A nanobody against a clostridial transposase domain

The target is a transposase InsH N-terminal domain-containing protein from Clostridium.

Target sequence: MNYICGDDREQIRVESIEDYVEKDNEIRVIDKIVDYMNLKSMGFITGNNEAVGRPKFDPKDLLKLYIYGYFNGIRSSRKLSKQCVINKEVIWLTKGLQPKYRVIADFRKNHVEYLEKVFKCFVSYCIELGLYGKELIVVDGTKLEASASKRKHYSRNKL

Starting nanobody, numbered sequentially along the chain: QVQLQESGGGLVQAGGSLRLSCAASGTNLRLYIMGWYRQAPGKEREFVATILGEIMPKYADSVKGRFTISRDNAKNTVYLQMNSLKPEDTAVYYCAVEHFLNDDDTYWGQGTQVTVSS

Backbone model:
């Protein structure tokens, strides 16, 4: 009787973080849209904090993590911190950063109004791109709801 | 297949203005970043401005405050309003469209010459 065998757990493998997600993975939408956001114009006050001391984590990276958690129903800072360790999509999104739960909780607490503005802008950008109503490439848009295209996602991993 | 038609280039005196247009023929370019790059003689092509959707622009530092990118999705057209032009803005300006999730899916225009005389 022949079984499909896994690899030896001690086998060394070489991977890049880019390999963790396929080109059509919806997490790439979060990454790209946040990179196009102008955080200063949305009222995020970065200059004073950056002038006094360097932030430990880039606010953009923590913002990406916050948005991921929101769309995936992961609201606990402890659970979200764990995702940075165990979830390949989140590892890709944060470029391997592993903020502790306190860092995530403090970011959320200290930026309540800013995060609400950013989330509304993120949703608006998804709607502008038509990701809400006609062609689905985003994370599950149940909050946007009318976005759910019944069509299958286009995959770039073609031959 | 995406085809790009650029227009609006020409000769202008320093301090003047030009408006570049690039009409894209093709079906749905909503998920494409549209933008402008430029290449001066003897230099590498450089980023000028891009826009995702109609409301998410990005600019090179050298043009911030002087250039404005905009986009009309109904016409599949991107515009570059160039104000306060300087001789160092002289270059061939290229229109480009790039799928925002797949940068291998990129199309370039033929370019339009912009010359700024002092």
């Amino acid at each position: 009787m022949n079984y499909i065998c896994g690899d030896d757990r001690e086998q060394i493998r070489v991977e890049s973080i880019e390999d963790y997600v396929e080109k059509d993975n919806e997490i790439r939408v979060i990454d790209k849209i946040v990179d196009y956001m102008n955080l200063k114009s949305m009222g995020f006050i970065t200059g004073n904090n950056e002038a006094v001391g360097r932030p430990k984590f880039d606010p953009k990276d923590l913002l990406k993590l916050y948005i991921y958690g929101y769309f995936n129903g992961i609201r606990s800072s402890r659970k979200l911190s764990k995702q940075c360790v165990i979830n390949k999509e989140v590892i890709w999104l944060t470029k391997g950063l592993q903020p502790k739960y306190r860092v995530i909780a403090d970011f959320r607490k200290n930026h309540v109004e800013y995060l609400e503005k950013v989330f509304k802008c993120f949703v608006s950008y998804c709607i502008e791109l038509g990701l809400y109503g006609k062609e689905l490439i985003v994370v599950d848009g149940t909050k946007l709801e009318a976005s759910a295209s019944k069509r299958k996602h286009y995959s770039r991993n073609k031959l | 297949q995406v085809q790009l038609q650029e227009s609006g280039g020409g000769l202008v005196q320093a301090g003047g203005s030009l408006r570049l247009s690039c009409a894209a023929s093709g079906t749905n370019l909503r998920l494409y970043i549209m933008g402008w790059y430029r290449q001066a003689p003897g230099k590498e092509r450089e980023f000028v401005a891009t826009i995702l959707g109609e409301i998410m622009p990005k600019y090179a530092d050298s043009v911030k405050g002087r250039f404005t990118i905009s986009r009309d999705n109904a016409k599949n057209t991107v515009y570059l309003q160039m104000n306060s032009l300087k001789p160092e803005d002289t270059a061939v300006y290229y229109c480009a469209v790039e799928h925002f999730l797949n940068d291998d899916d990129t199309y370039w225009g033929q370019g339009t010459q912009v010359t700024v005389s002092s």

All structures and binding effects described here come from computation, and none has been measured.

The first mutant has serine in place of the nanobody's Lys58, a CDR2 residue that lies against target Tyr36. Compared with the baseline, meaning the best design so far, it is expected to reduce affinity. No reliable binding pose emerges, perhaps because serine lacks the long carbon chain that lysine can lay along an aromatic ring.

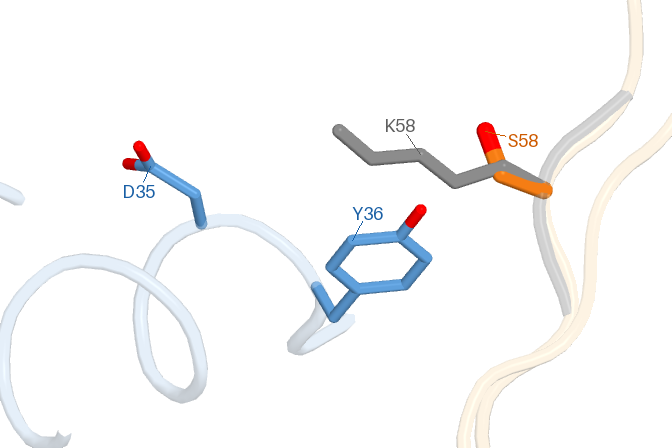
Serine in place of Lys58 is overlaid on the baseline pose near target Asp35 and Tyr36, with the old side chain gray, the new one orange and target residues blue. Only one of the repeated predictions is pictured each time, with dashes for its possible hydrogen bonds; the text goes by what most predictions agree on, which may be fewer bonds.

The next mutant carries valine in place of Ile33 in CDR1 and lysine in place of Met56 in CDR2. Both original residues touch target Tyr36, and the methionine also reaches target Tyr125. The pair is predicted to be harmful, and the pose is uncertain. Either a shorter side chain or a charge between the tyrosines could be responsible.

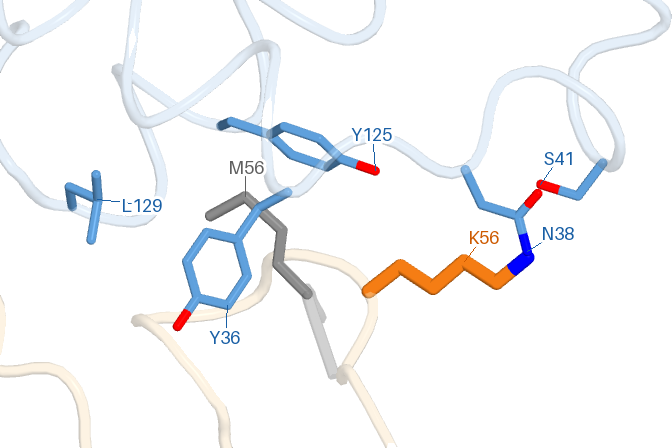
Lysine in place of Met56 is overlaid on the baseline pose near target Tyr36, Tyr125 and Leu129.

Asparagine in place of Gly53 comes with arginine in place of Phe100. The CDR2 glycine grazes target Glu128 and Leu129, while the CDR3 phenylalanine rests on target Val29, Lys32 and Leu129. This mutant is expected to reduce affinity and has no dependable pose. Arginine may suit a largely nonpolar patch beside a lysine poorly, though the asparagine could also contribute.

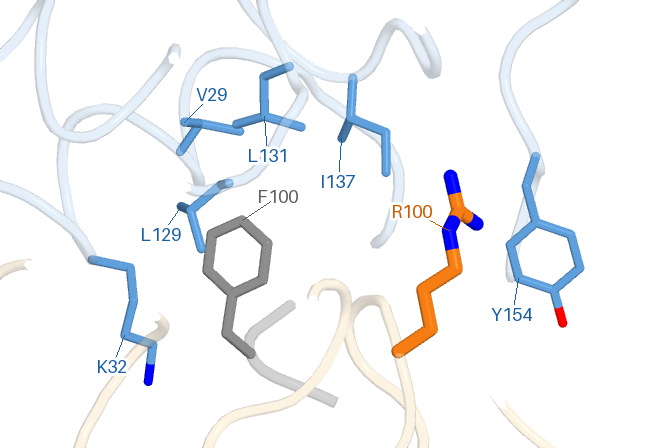
Arginine in place of Phe100 is overlaid on the baseline pose near target Val29, Lys32 and Leu129.

Another mutant combines glutamate in place of Arg30 with isoleucine in place of Leu101. The CDR1 arginine hydrogen-bonds to the backbone of target Leu129 and touches target Gly130, and the CDR3 leucine meets target Arg28 and Val29. Together the mutations are predicted to be harmful. The pose is unresolved, but glutamate's side chain cannot donate a hydrogen bond as arginine's can, and isoleucine's earlier branch may fit less well.

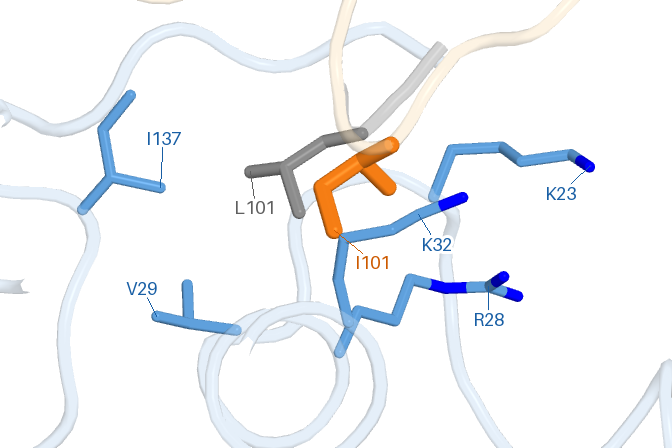
Isoleucine in place of Leu101 is overlaid on the baseline pose near target Arg28 and Val29.

Histidine in place of the nanobody's Gly53 adds a ring where there was only slight contact with target Glu128 and Leu129. This single mutation is expected to reduce affinity, and the complex cannot be modelled with confidence. The loop may need glycine's small size or its backbone freedom.

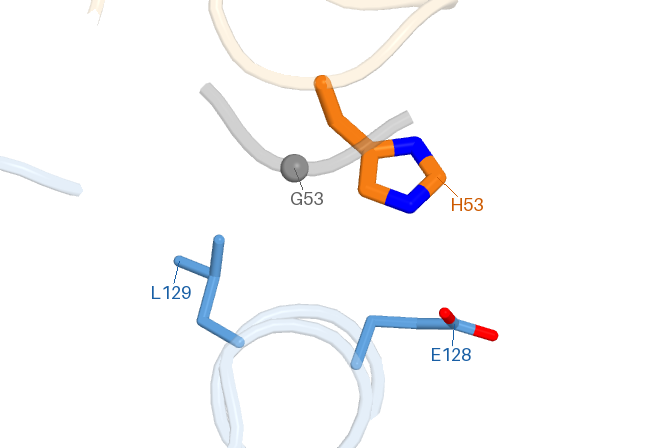
Histidine in place of Gly53 is shown with target Glu128 and Leu129.

In CDR3, histidine in place of Leu101 accompanies glutamate in place of Asp104. The leucine lies on target Arg28 and Val29, whereas the aspartate has no consistent partner. The combination is predicted to be harmful and yields no trustworthy pose. Loss of the leucine's nonpolar contact is a plausible cause, although the mutations are not separated.

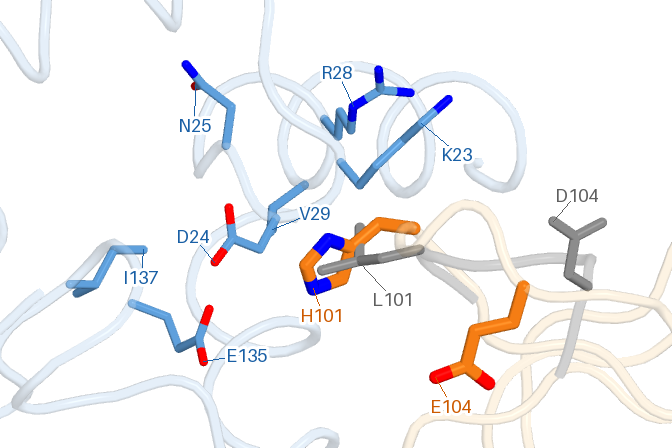
Histidine in place of Leu101 and glutamate in place of Asp104 appear with target Lys23, Arg28 and Val29.

The next mutant has threonine in place of Ile33, which touches target Tyr36, and arginine in place of Ile55, a CDR2 residue against target Tyr125. It is expected to enhance affinity, and both mutations enter the baseline. Thr33 only brushes the target's Tyr36, but Arg55 forms a salt bridge with target Glu128 and a hydrogen bond to target Ser124. The nanobody's Glu54 no longer sits close to the like charge of that glutamate. Hydrogen bonds to target Tyr36 also shift, from nanobody Thr50 to nanobody Leu52, Met56 and Lys58. Better charge pairing is a likely explanation, though neither mutation is tested alone.

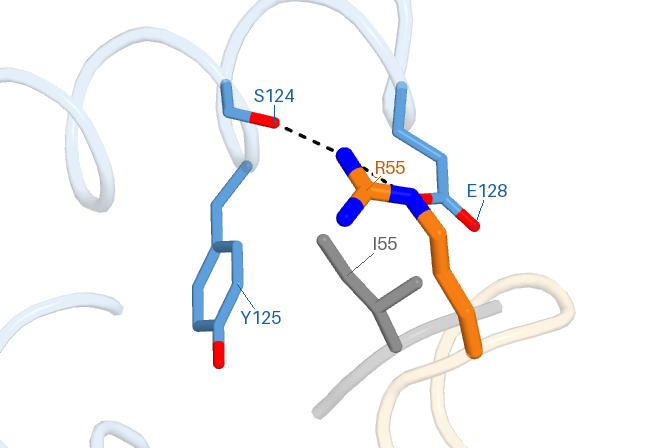
Arginine in place of Ile55 is shown with target Ser124, Tyr125 and Glu128.

Alanine in place of Gly53 is then paired with tyrosine in place of Phe100. The glycine still skims target Glu128 and Leu129, and the phenylalanine now rests on target Lys32, Ile33 and Tyr36. This mutant is predicted to be very harmful, with no convincing pose. The added methyl might strain CDR2, or the added hydroxyl might be buried without a partner.

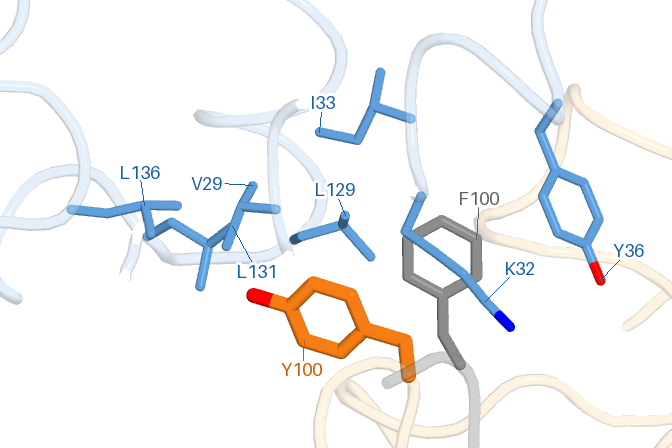
Tyrosine in place of Phe100 is shown with target Lys32, Ile33 and Tyr36.

Threonine in place of Pro57 changes a CDR2 residue that has no lasting contact with the target. The mutation is predicted to be helpful and joins the baseline. Thr57 itself only grazes target Tyr36. Nanobody Thr50 regains its hydrogen bond to that tyrosine as those from nanobody residues 52, 56 and 58 disappear, while Phe100 and Leu101 in CDR3 recover contact with target Val29 and Arg28, respectively. The benefit seems indirect, perhaps because removing proline lets the backbone settle differently.

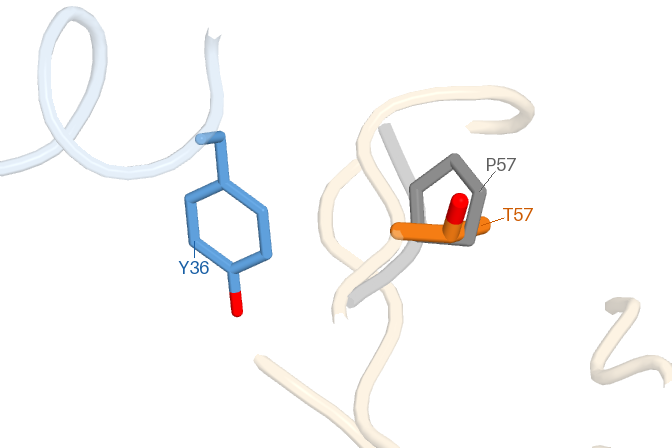
Threonine in place of Pro57 is shown near target Tyr36, with the earlier nanobody overlaid on the new pose.

Tryptophan in place of Arg55 alters the nanobody residue that pairs with target Glu128, hydrogen-bonds to target Ser124 and lies along target Tyr125. It is expected to reduce affinity sharply. No reliable pose remains, probably because a bulky neutral ring cannot reproduce arginine's charge and flexible reach.

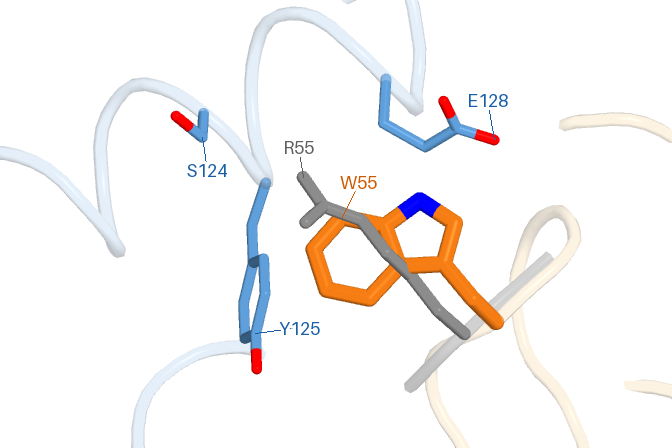
Tryptophan in place of Arg55 is shown with target Ser124, Tyr125 and Glu128.

A further mutant has glycine in place of Leu52 and arginine in place of Phe100. The CDR2 leucine spans target Tyr36 and Leu129, and the phenylalanine covers target Val29, Lys32 and Leu129. The pair is predicted to be very harmful, leaving the pose undefined. Removing two hydrophobic side chains around the target's Leu129 is a likely cause, with the share of each unknown.

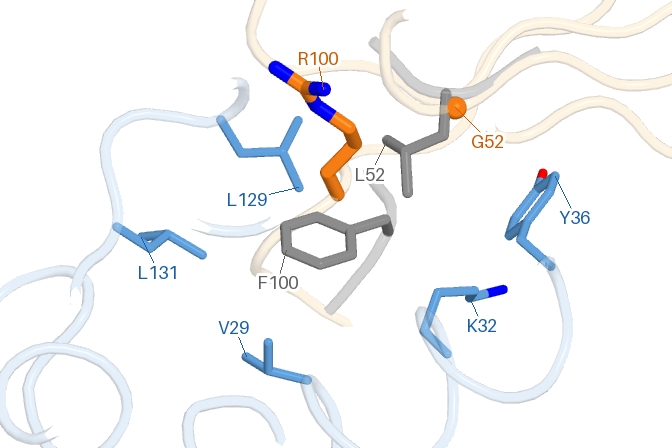
Glycine in place of Leu52 and arginine in place of Phe100 are overlaid on the baseline pose near target Val29, Lys32, Tyr36 and Leu129.

Methionine in place of Thr50 comes with leucine in place of Asn102. The CDR2 threonine hydrogen-bonds to target Tyr36, and the CDR3 asparagine leans on target Lys23. This mutant is expected to reduce affinity greatly. Met50 touches the tyrosine without the hydrogen bond, and Leu102 hardly reaches the lysine. The lost bond or methionine's bulk may matter, but the leucine cannot be excluded.

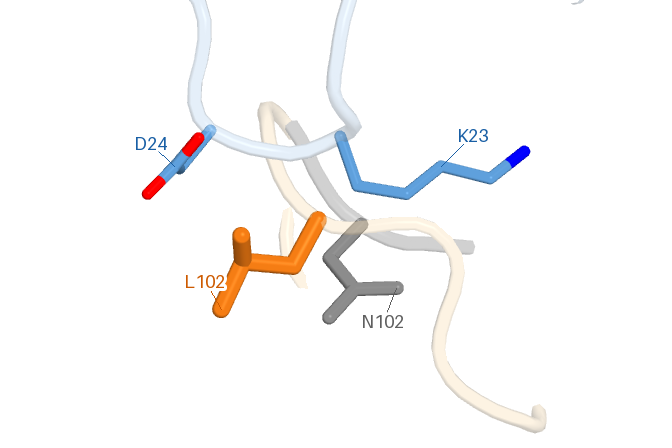
Leucine in place of Asn102 is shown with target Lys23 and Asp24.

The next mutant carries isoleucine in place of Phe100 and proline in place of Asp103, both in CDR3. The phenylalanine contacts target Val29, Lys32 and Leu129, and the aspartate forms a salt bridge with target Lys23. The pair is expected to enhance affinity, and both mutations pass into the baseline. Ile100 keeps only the contact with target Lys32, and Pro103 lightly touches target Glu18 and Arg28. Nanobody Leu101 trades target Val29 for Asp24, nanobody Met56 reaches target Ile33, and nanobody Asp104 now pairs with target Lys23. Proline may steady a better loop shape, but the contacts alone do not explain the gain.

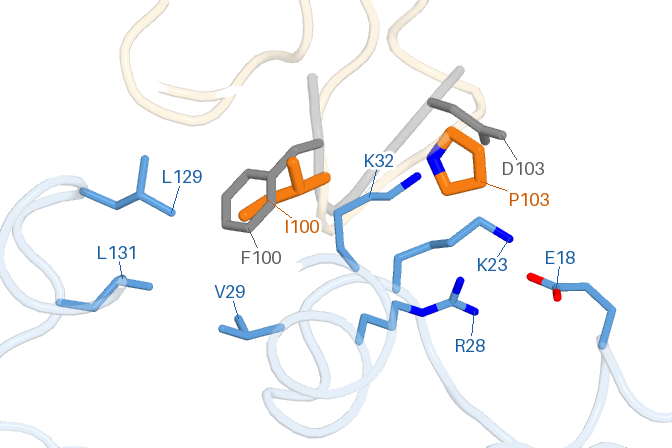
Isoleucine in place of Phe100 and proline in place of Asp103 appear with target Glu18, Lys23, Arg28 and Lys32.

Isoleucine in place of Leu52 moves the branch point of a nanobody side chain lying on target Tyr36 and Leu129. The mutation is predicted to be harmful. Ile52 keeps both partners and adds target Lys32, but nanobody Thr33 loses its packing against target Tyr36. Shape appears to matter here beyond hydrophobicity.

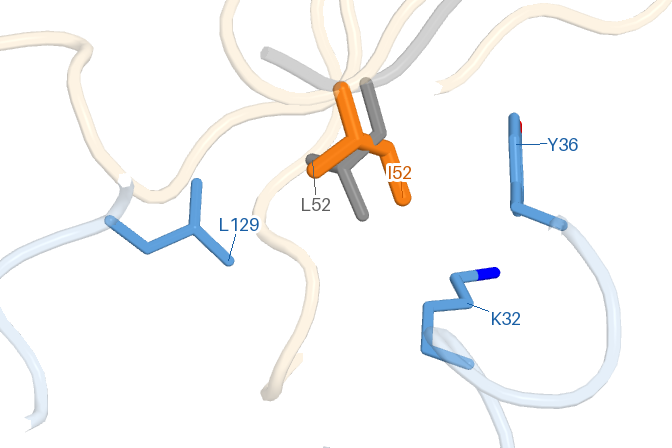
Isoleucine in place of Leu52 is shown with target Lys32, Tyr36 and Leu129.

Methionine in place of Gly53 puts a long side chain where the nanobody just brushes target Glu128 and Leu129. It is expected to reduce affinity. Met53 lies against both residues and target Tyr125, but its CDR2 neighbors give way: Leu52 leaves target Leu129, and Glu54 and Arg55 lose their hydrogen bonds to target Glu128 and Ser124, respectively. As with histidine, a side chain here seems to disturb the loop's fit.

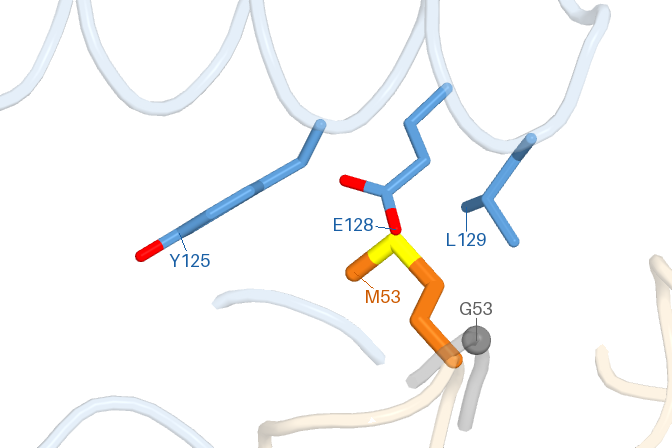
Methionine in place of Gly53 is shown with target Tyr125, Glu128 and Leu129.

Phenylalanine in place of Thr57 is combined with alanine in place of Asp104. The threonine skims target Tyr36, and the aspartate forms a salt bridge with target Lys23. The pair is predicted to be harmless but no better, so the baseline stands. Phe57 makes equally slight contact, and Ala104 has no steady partner. The salt bridge may be worth little, unless the two effects cancel.

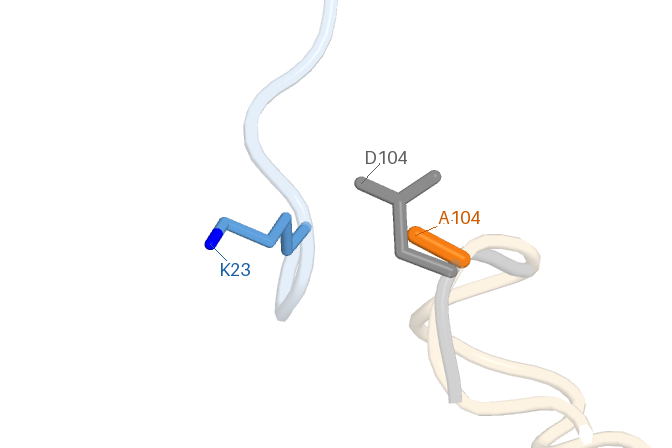
Alanine in place of Asp104 is shown with target Lys23.

Serine in place of Asn102 shortens the CDR3 residue resting on target Lys23. Affinity is expected to stay about the same, and the mutation is not kept. Ser102 only grazes target Lys23 and Asp24, suggesting that asparagine's contact contributes little.

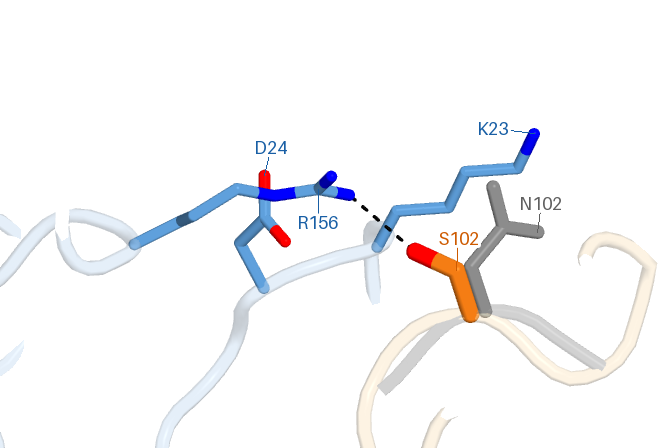
Serine in place of Asn102 is shown with target Lys23 and Asp24.

Arginine in place of Ile51 introduces a charge at a CDR2 position that scarcely meets target Tyr36. This is predicted to be harmless, without a gain, and the baseline is unchanged. Arg51 stays just as peripheral, which may explain the tolerance, and a new backbone hydrogen bond from nanobody Arg55 to target Glu128 brings no evident benefit.

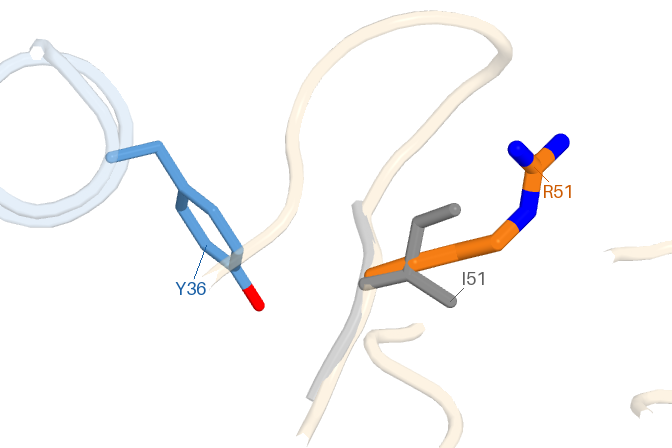
Arginine in place of Ile51 is shown with target Tyr36.

The best design overall carries Thr33, Arg55, Thr57, Ile100 and Pro103. It is expected to enhance affinity greatly over the starting nanobody, although its modelled interface is only moderately certain.

Final sequence: QVQLQESGGGLVQAGGSLRLSCAASGTNLRLYTMGWYRQAPGKEREFVATILGERMTKYADSVKGRFTISRDNAKNTVYLQMNSLKPEDTAVYYCAVEHILNPDDTYWGQGTQVTVSS

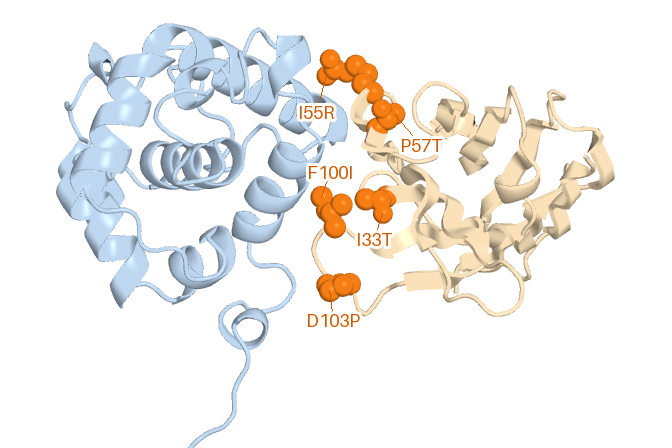
The whole final complex shows the target in pale blue and the nanobody in pale orange, with side chains that differ from the start as orange spheres.

The predictions favor a binder that covers the target's helical residues Tyr36, Tyr125 and Leu129 with well-fitted nonpolar groups and supplies polar partners around them. In the nanobody, CDR2 carries much of this interface: threonine at 50 for a hydrogen bond, leucine at 52 and methionine at 56 for packing, lysine at 58 along target Tyr36, and arginine at 55 for target Glu128 and Ser124. Glycine is preferred at nanobody position 53, and threonine over proline at 57. With less certainty, since the evidence comes from paired mutations, the predictions favor arginine at nanobody position 30 for the target's Leu129 backbone, isoleucine at 100 and leucine at 101 against target Lys32 and Arg28, and proline at 103. Nanobody positions 51, 102 and 104 tolerate some change. The changes to avoid are a side chain at nanobody position 53, isoleucine at 52, tryptophan at 55, serine at 58 and, more tentatively, polar groups at 100 or 101.